# Interface changes in a minibinder against a CENP-V/GFA domain-containing protein

The target was a CENP-V/GFA domain-containing protein from Fomitopsidaceae.

Target sequence: MTDIEGSCHCGAIKLRVVGGFGEGARAGICHCNSCQTLAGSLFAYIAFVPRDKLLILQGEPKGYKQPIDAAASGKQVIRYFCGDCGTPLWAAAESAPHAYTVKLALFGNNIPPGNEIYWKYAQPWEKPLASPDNVFEGWPHS

Starting binder: GKELEKLLKKERDEKVKALKQGDYDALKNWIKEVAKDPENKEILKKLIKQMPDDQTAFMMWNLAQQ

Predicted structure:
């Protein structure tokens, strides 16, 4: 298993995913309004990484504590980013305390899509990236 | 049918408990093994949608597609 390294846009933050994302890895896609806003894009494109497998090699990511009512769980979510250039890095949800949702773009990695949730917030001109059986209007009820 | 679903539900609960104690690999490996068989994979998908925690369910579904 080969480690994969990535960085924010300015290079101040450098990260390593120990063992990489795994053979056959597929991205999670979330269209919810928080993910669109915090990604600055149409959706978040993420991998799930065990917290002990994401290493900070350089720099000090800055944390944004998301409002409690912005998460369906009612629990804390912290969104980490580069304080110098603003690049989003990962999120840490209290409801899932053993994994991070890591932004795949940081690693220059062509991980194909796996599943999409909260499709109801996608724009009408979008087309899903995941196969139809893996696209959900909400989650998990779609 | 129903006996297999009951077994897989028990195993799911054990792996989710292990996850909450820090053992991500136990859950990941179990999901990948179950997903190899198409009948078990369909039962797994049903069991994932029944999870109360949407973040854990999202992760489990993602792993099942790998």
């Amino acid at each position: 298993m080969t480690d994969i390294e990535g960085s924010c846009h300015c290079g101040a933050i450098k990260l390593r995913v120990v063992g990489g994302f795994g053979e056959g890895a597929r991205a999670g896609i979330c269209h919810c309004n928080s993910c669109q806003t915090l990604a600055g894009s149409l959706f978040a494109y993420i991998a799930f990484v065990p917290r002990d497998k994401l290493l900070i090699l350089q720099g000090e990511p800055k944390g944004y504590k998301q409002p409690i009512d912005a998460a369906a769980s009612g629990k804390q979510v912290i969104r980490y980013f580069c304080g110098d250039c603003g690049t989003p890095l990962w999120a840490a949800a209290e409801s899932a305390p053993h994994a991070y949702t890591v932004k795949l773009a940081l690693f220059g990695n062509n991980i194909p899509p796996g599943n999409e949730i909260y499709w109801k917030y996608a724009q009408p001109w979008e087309k899903p990236l995941a196969s139809p059986d893996n696209v959900f209007e909400g989650w998990p009820h779609s | 049918g129903k006996e297999l679903e009951k077994l897989l539900k028990k195993e799911r609960d054990e792996k989710v408990k292990a996850l909450k104690q820090g053992d991500y690999d136990a859950l990941k490996n179990w999901i990948k093994e179950v997903a190899k068989d198409p009948e078990n994979k369909e039962i797994l998908k049903k069991l994932i949608k029944q999870m109360p925690d949407d973040q854990t369910a999202f992760m489990m579904w993602n792993l099942a597609q790998q």

All structures were modelled, and every effect on binding was predicted from them rather than measured.

## Helix 4 and the helix 2 contact

Mutant 1 combined Y to I at position 24, Q to D at position 55 and F to L at position 58, which sharply lowered predicted binding. In the starting baseline, binder Y24 on helix 2 touched target P50. On helix 4, Q55 made only light contact, while F58 lay against target F48, I117 and W139. The mutant could not be placed reliably, so lost aromatic packing was only a possible cause.

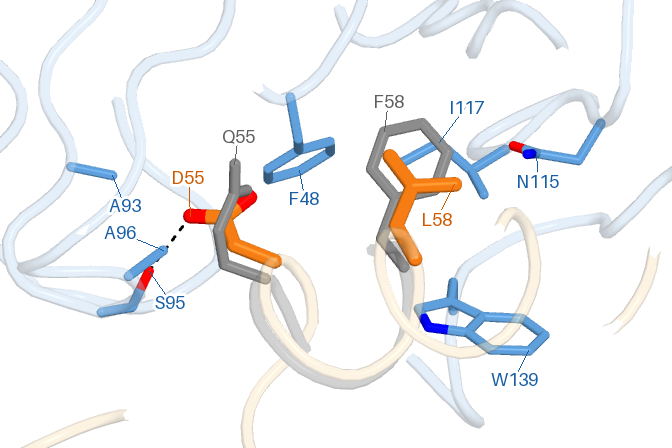
F to L at position 58 and Q to D at position 55 near target F48, S95 and W139, with old side chains gray, new ones orange and target residues blue. In every panel, a dashed line is a polar contact in that particular model; the discussion ignores those that don't recur across predictions.

Following N to Q at position 62, Q to H at position 65 and Q to I at position 66, mutant 2 was predicted to bind far more weakly. Near the binder's C terminus, N62 had hydrogen-bonded to target N115 and the R26 and A27 backbone, and Q65 to target N134, while Q66 touched target G24 and A25. No dependable complex emerged, perhaps because such bonds require precise side-chain reach.

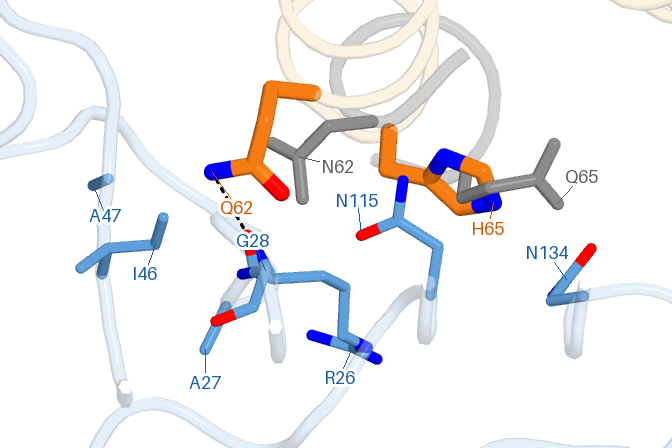
N to Q at position 62 and Q to H at position 65 near target R26, N115 and N134.

With Y to L at position 24 and D to W at position 54 installed, mutant 3 was a far inferior binder in the prediction. Binder D54, at the start of helix 4, had hydrogen-bonded to target Y118 and W139. Tryptophan may have crowded that site, or leucine fitted target P50 poorly, but the new contacts were unresolved.

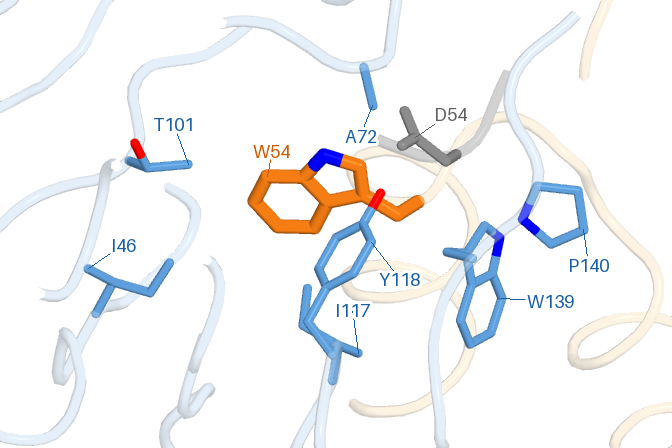
D to W at position 54 near target A72, Y118 and W139.

In mutant 4, Q to E at position 55 and F to W at position 58 raised predicted binding. Binder E55 hydrogen-bonded to target S95 and packed against W139. Binder W58 extended to target C30, I46 and P140 and hydrogen-bonded to N115, suggesting that the larger ring and its NH suited a mostly hydrophobic site with a polar edge. Binder N62 lost its bonds to target A27 and N115. Neither change was tested alone, and both entered the baseline.

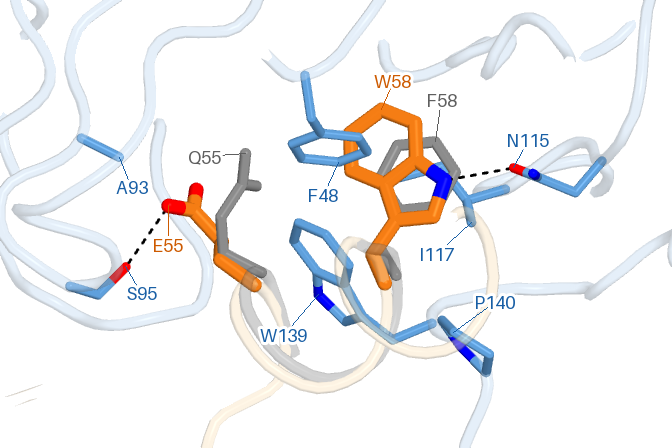
F to W at position 58 and Q to E at position 55 near target F48, S95, N115 and W139.

## Contacts with the target's C-terminal loop

Following K to H at position 49 and M to S at position 59, mutant 5 was expected to bind much more weakly. Binder K49 on helix 3 had contacted target H141 and S142, and binder M59 had rested on target F48. Small, polar serine probably covered that ring poorly, although the model gave no trustworthy arrangement.

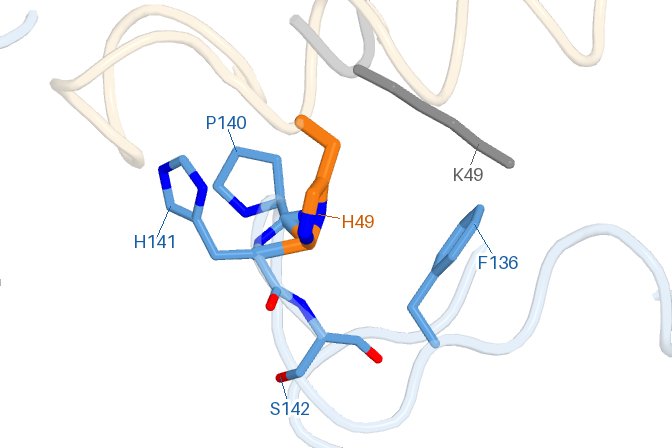
K to H at position 49 near target F136, H141 and S142.

With D to E at position 54 and W to Y at position 61, mutant 6 was computed to be far inferior. Binder D54 had hydrogen-bonded to target W139 and H141, while binder W61 lay against target N115, F136 and P140 and bonded to N134. A longer acid or smaller ring could have disturbed these contacts, but the mutant's placement was uncertain.

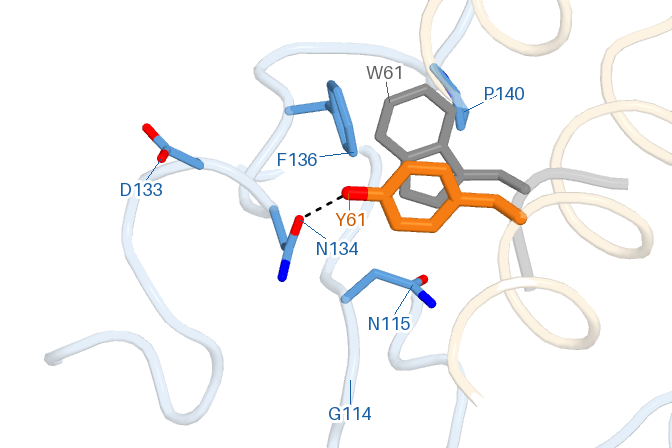
W to Y at position 61 near target N115, N134 and F136.

In mutant 7, Q to K at position 21 and D to P at position 54 increased predicted binding, and both were carried forward. Position 21 on helix 1 had no consistent target contact before or after. Binder P54 still touched target W139 but gave up the aspartate's hydrogen bonds. Binder K49 gained packing with target P140, while E55 and W58 lost theirs with target W139. The contacts did not explain the improvement; proline, often tolerated at a helix start, may have stiffened the backbone.

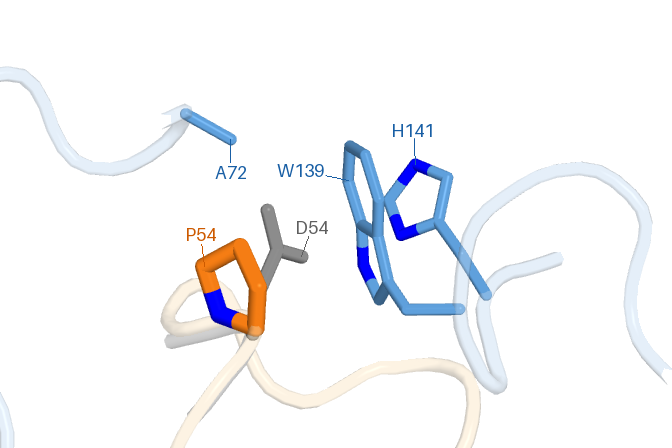
D to P at position 54 near target A72, W139 and H141.

## The helix 1 flank and the helix 4 face

After L to Q at position 19 and Y to F at position 24, mutant 8 was predicted to bind far more weakly. Binder L19 had leaned on target H98, and binder Y24 on target P50. Without a reliable complex, losing leucine's nonpolar surface and losing tyrosine's hydroxyl both remained possible causes.

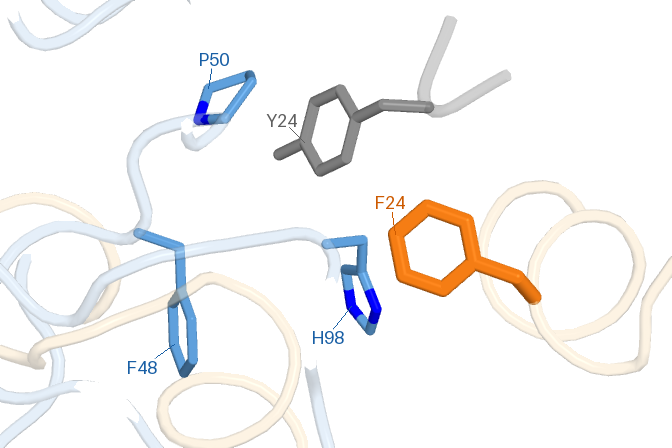
Y to F at position 24, overlaid on the baseline pose, near target F48, P50 and H98.

With W to M at position 58 and Q to H at position 65 installed, mutant 9 was modelled as a much poorer binder. Binder W58 had spanned target G28, C30, I46, F48 and I117, and binder Q65 had hydrogen-bonded to target G114, N115 and N134. The new contacts were undetermined, but slender methionine seemed unlikely to replace a broad ring.

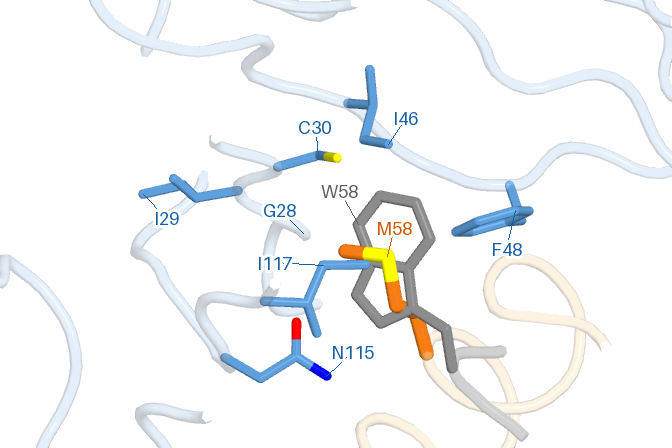
W to M at position 58 near target C30, I46, F48 and I117.

In mutant 10, P to L at position 54 and N to K at position 62 greatly reduced predicted binding. Binder P54 had touched target W139, and binder N62 had met target F48 and bonded to the R26 backbone. No clear binding mode appeared. Leucine may have loosened the helix start, or lysine been too long for asparagine's place.

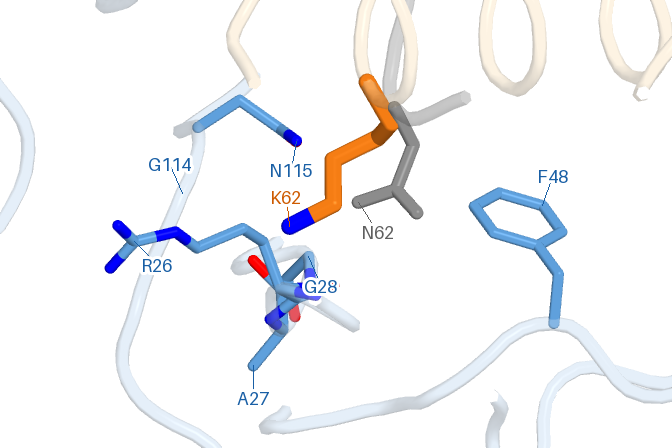
N to K at position 62, overlaid on the baseline pose, near target R26, F48 and N115.

Following Q to M at position 50 and Q to V at position 65, mutant 11 was expected to bind more weakly. Binder position 50 only grazed target S142 in either form. Binder V65 lost the glutamine's hydrogen bonds to target G114, N115 and N134, making this short, nonpolar side chain the likelier cause.

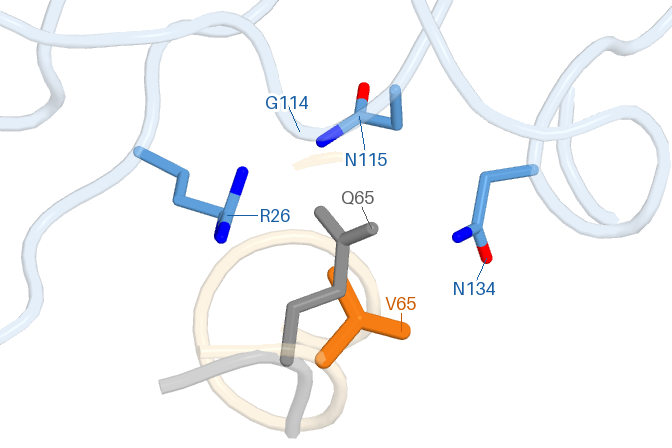
Q to V at position 65 near target G114, N115 and N134.

With P to E at position 54, T to I at position 56 and W to S at position 58, mutant 12 was predicted to be far inferior. Binder P54 had rested on target W139, whereas binder T56 only brushed target S95 and H98. Removing the binder's extensively packed W58 ring was a plausible cause, although no credible complex was obtained.

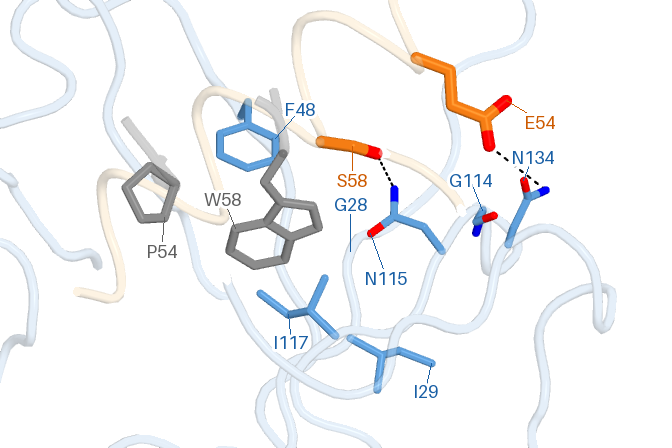
W to S at position 58 and P to E at position 54, with target G28, F48, N115 and I117.

In mutant 13, L to Y at position 19, K to Y at position 20 and T to I at position 56 raised predicted binding, giving a new baseline. Binder L19 had touched only target H98, and binder K20 had lacked a steady partner. Both tyrosines now packed against target P97 and formed hydrogen bonds, Y19 with target A96 and H98, and Y20 with target S95 and H98. Binder I56 stayed peripheral, while binder P54 gained contact with target A72 and S73. Tyrosine's ring and hydroxyl probably suited the proline-containing loop and its accessible backbone, although no change was isolated.

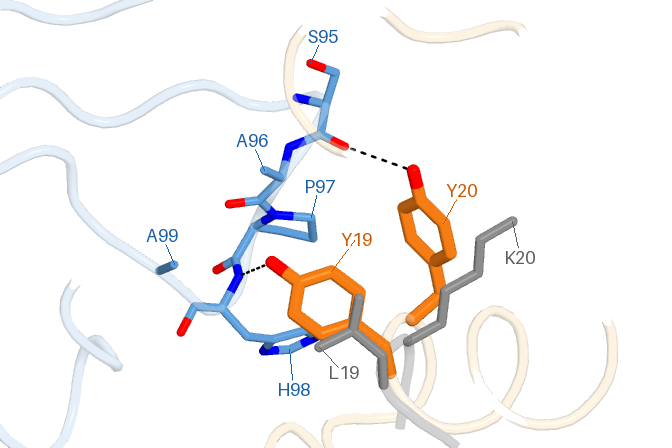
L to Y at position 19 and K to Y at position 20 near target S95, A96, P97 and H98.

## Around target F48 and W139

Following Y to F at position 24, M to F at position 59 and W to M at position 61, mutant 14 was computed to bind much more weakly. Binder F24 and F59 retained contact with target P50 and F48, respectively. Binder M61 touched target F136 and P140 but lost tryptophan's packing with target N115 and W139 and its bond to N134, pointing to position 61 as the probable cause.

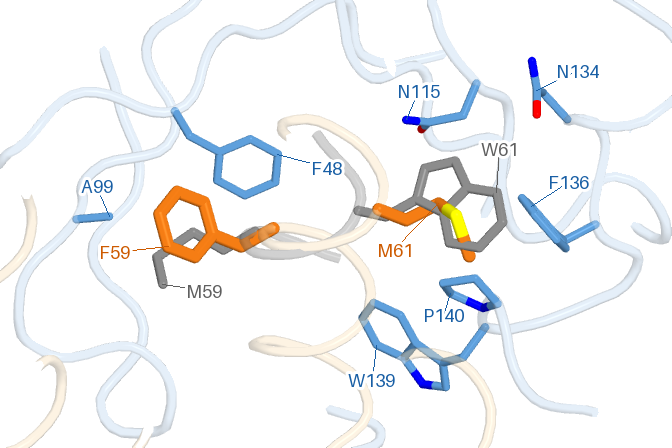
W to M at position 61 and M to F at position 59 near target F48, N134, F136 and W139.

With P to K at position 54 and A to L at position 57 installed, mutant 15 was expected to be a far inferior binder. Both original residues had sat against target W139, with the proline also reaching target A72 and S73. Longer side chains may not have fitted, though the mutant's orientation was unresolved.

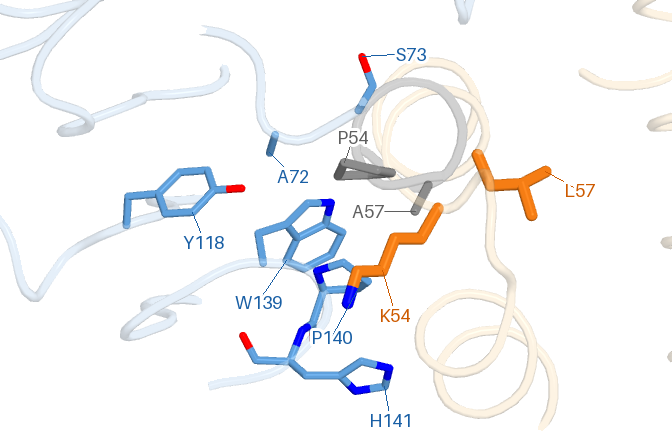
P to K at position 54 and A to L at position 57, overlaid on the baseline pose, near target A72, S73 and W139.

In mutant 16, L to F at position 44, P to E at position 54 and W to Y at position 61 sharply lowered predicted binding. Binder L44 on helix 3 had made no lasting target contact, whereas P54 and W61 both met target W139. The complex was again uncertain, but mutant 6 had shared E54 and Y61, suggesting that at least one was poorly tolerated.

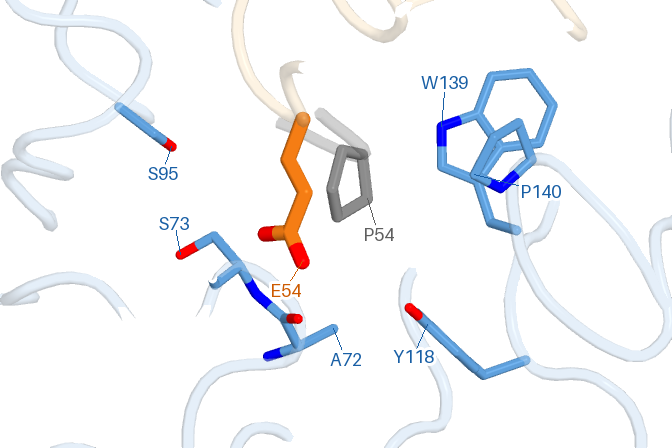
P to E at position 54, overlaid on the baseline pose, near target A72, S73 and W139.

## The interface as a whole

Mutant 13 was the best design, with far stronger predicted binding than the starting binder. It carried the new residues Y19, Y20, K21, P54, E55, I56 and W58.

Final binder: GKELEKLLKKERDEKVKAYYKGDYDALKNWIKEVAKDPENKEILKKLIKQMPDPEIAWMMWNLAQQ

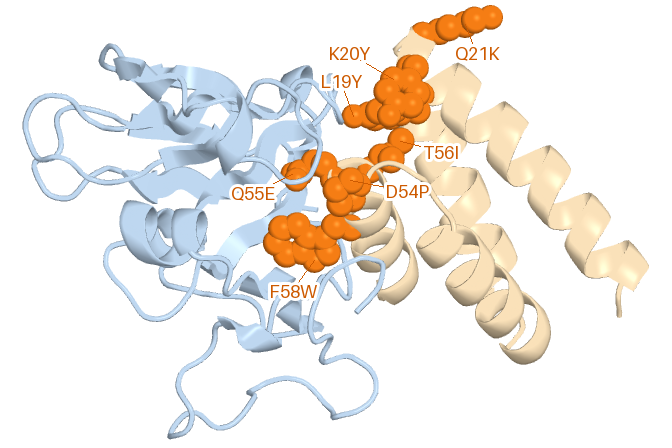
The final complex, with the target pale blue, the binder pale orange and side chains differing from the start as orange spheres.

The predictions favored an interface built on large aromatics in binder helix 4: W58 against target C30, I46, F48 and I117, and W61 against target F136 and W139, each also making a hydrogen bond. Around them, the preferred binder had compact P54 and A57 beside target W139, E55 and nonpolar M59 against target F48, and the amides N62 and Q65 bonding to target N115. Binder Y19 and Y20 extended the interface over the target's S95 to H98 loop, while binder Y24 covered target P50 and the long K49 side chain lay along the target's C-terminal loop.

The predictions disfavored mutants with smaller side chains at binder positions 58 or 61, long or bulky ones at 54, or replacements for Y24, K49, M59, N62 or Q65. Because every mutant combined changes, these preferences remained inferences for any single position.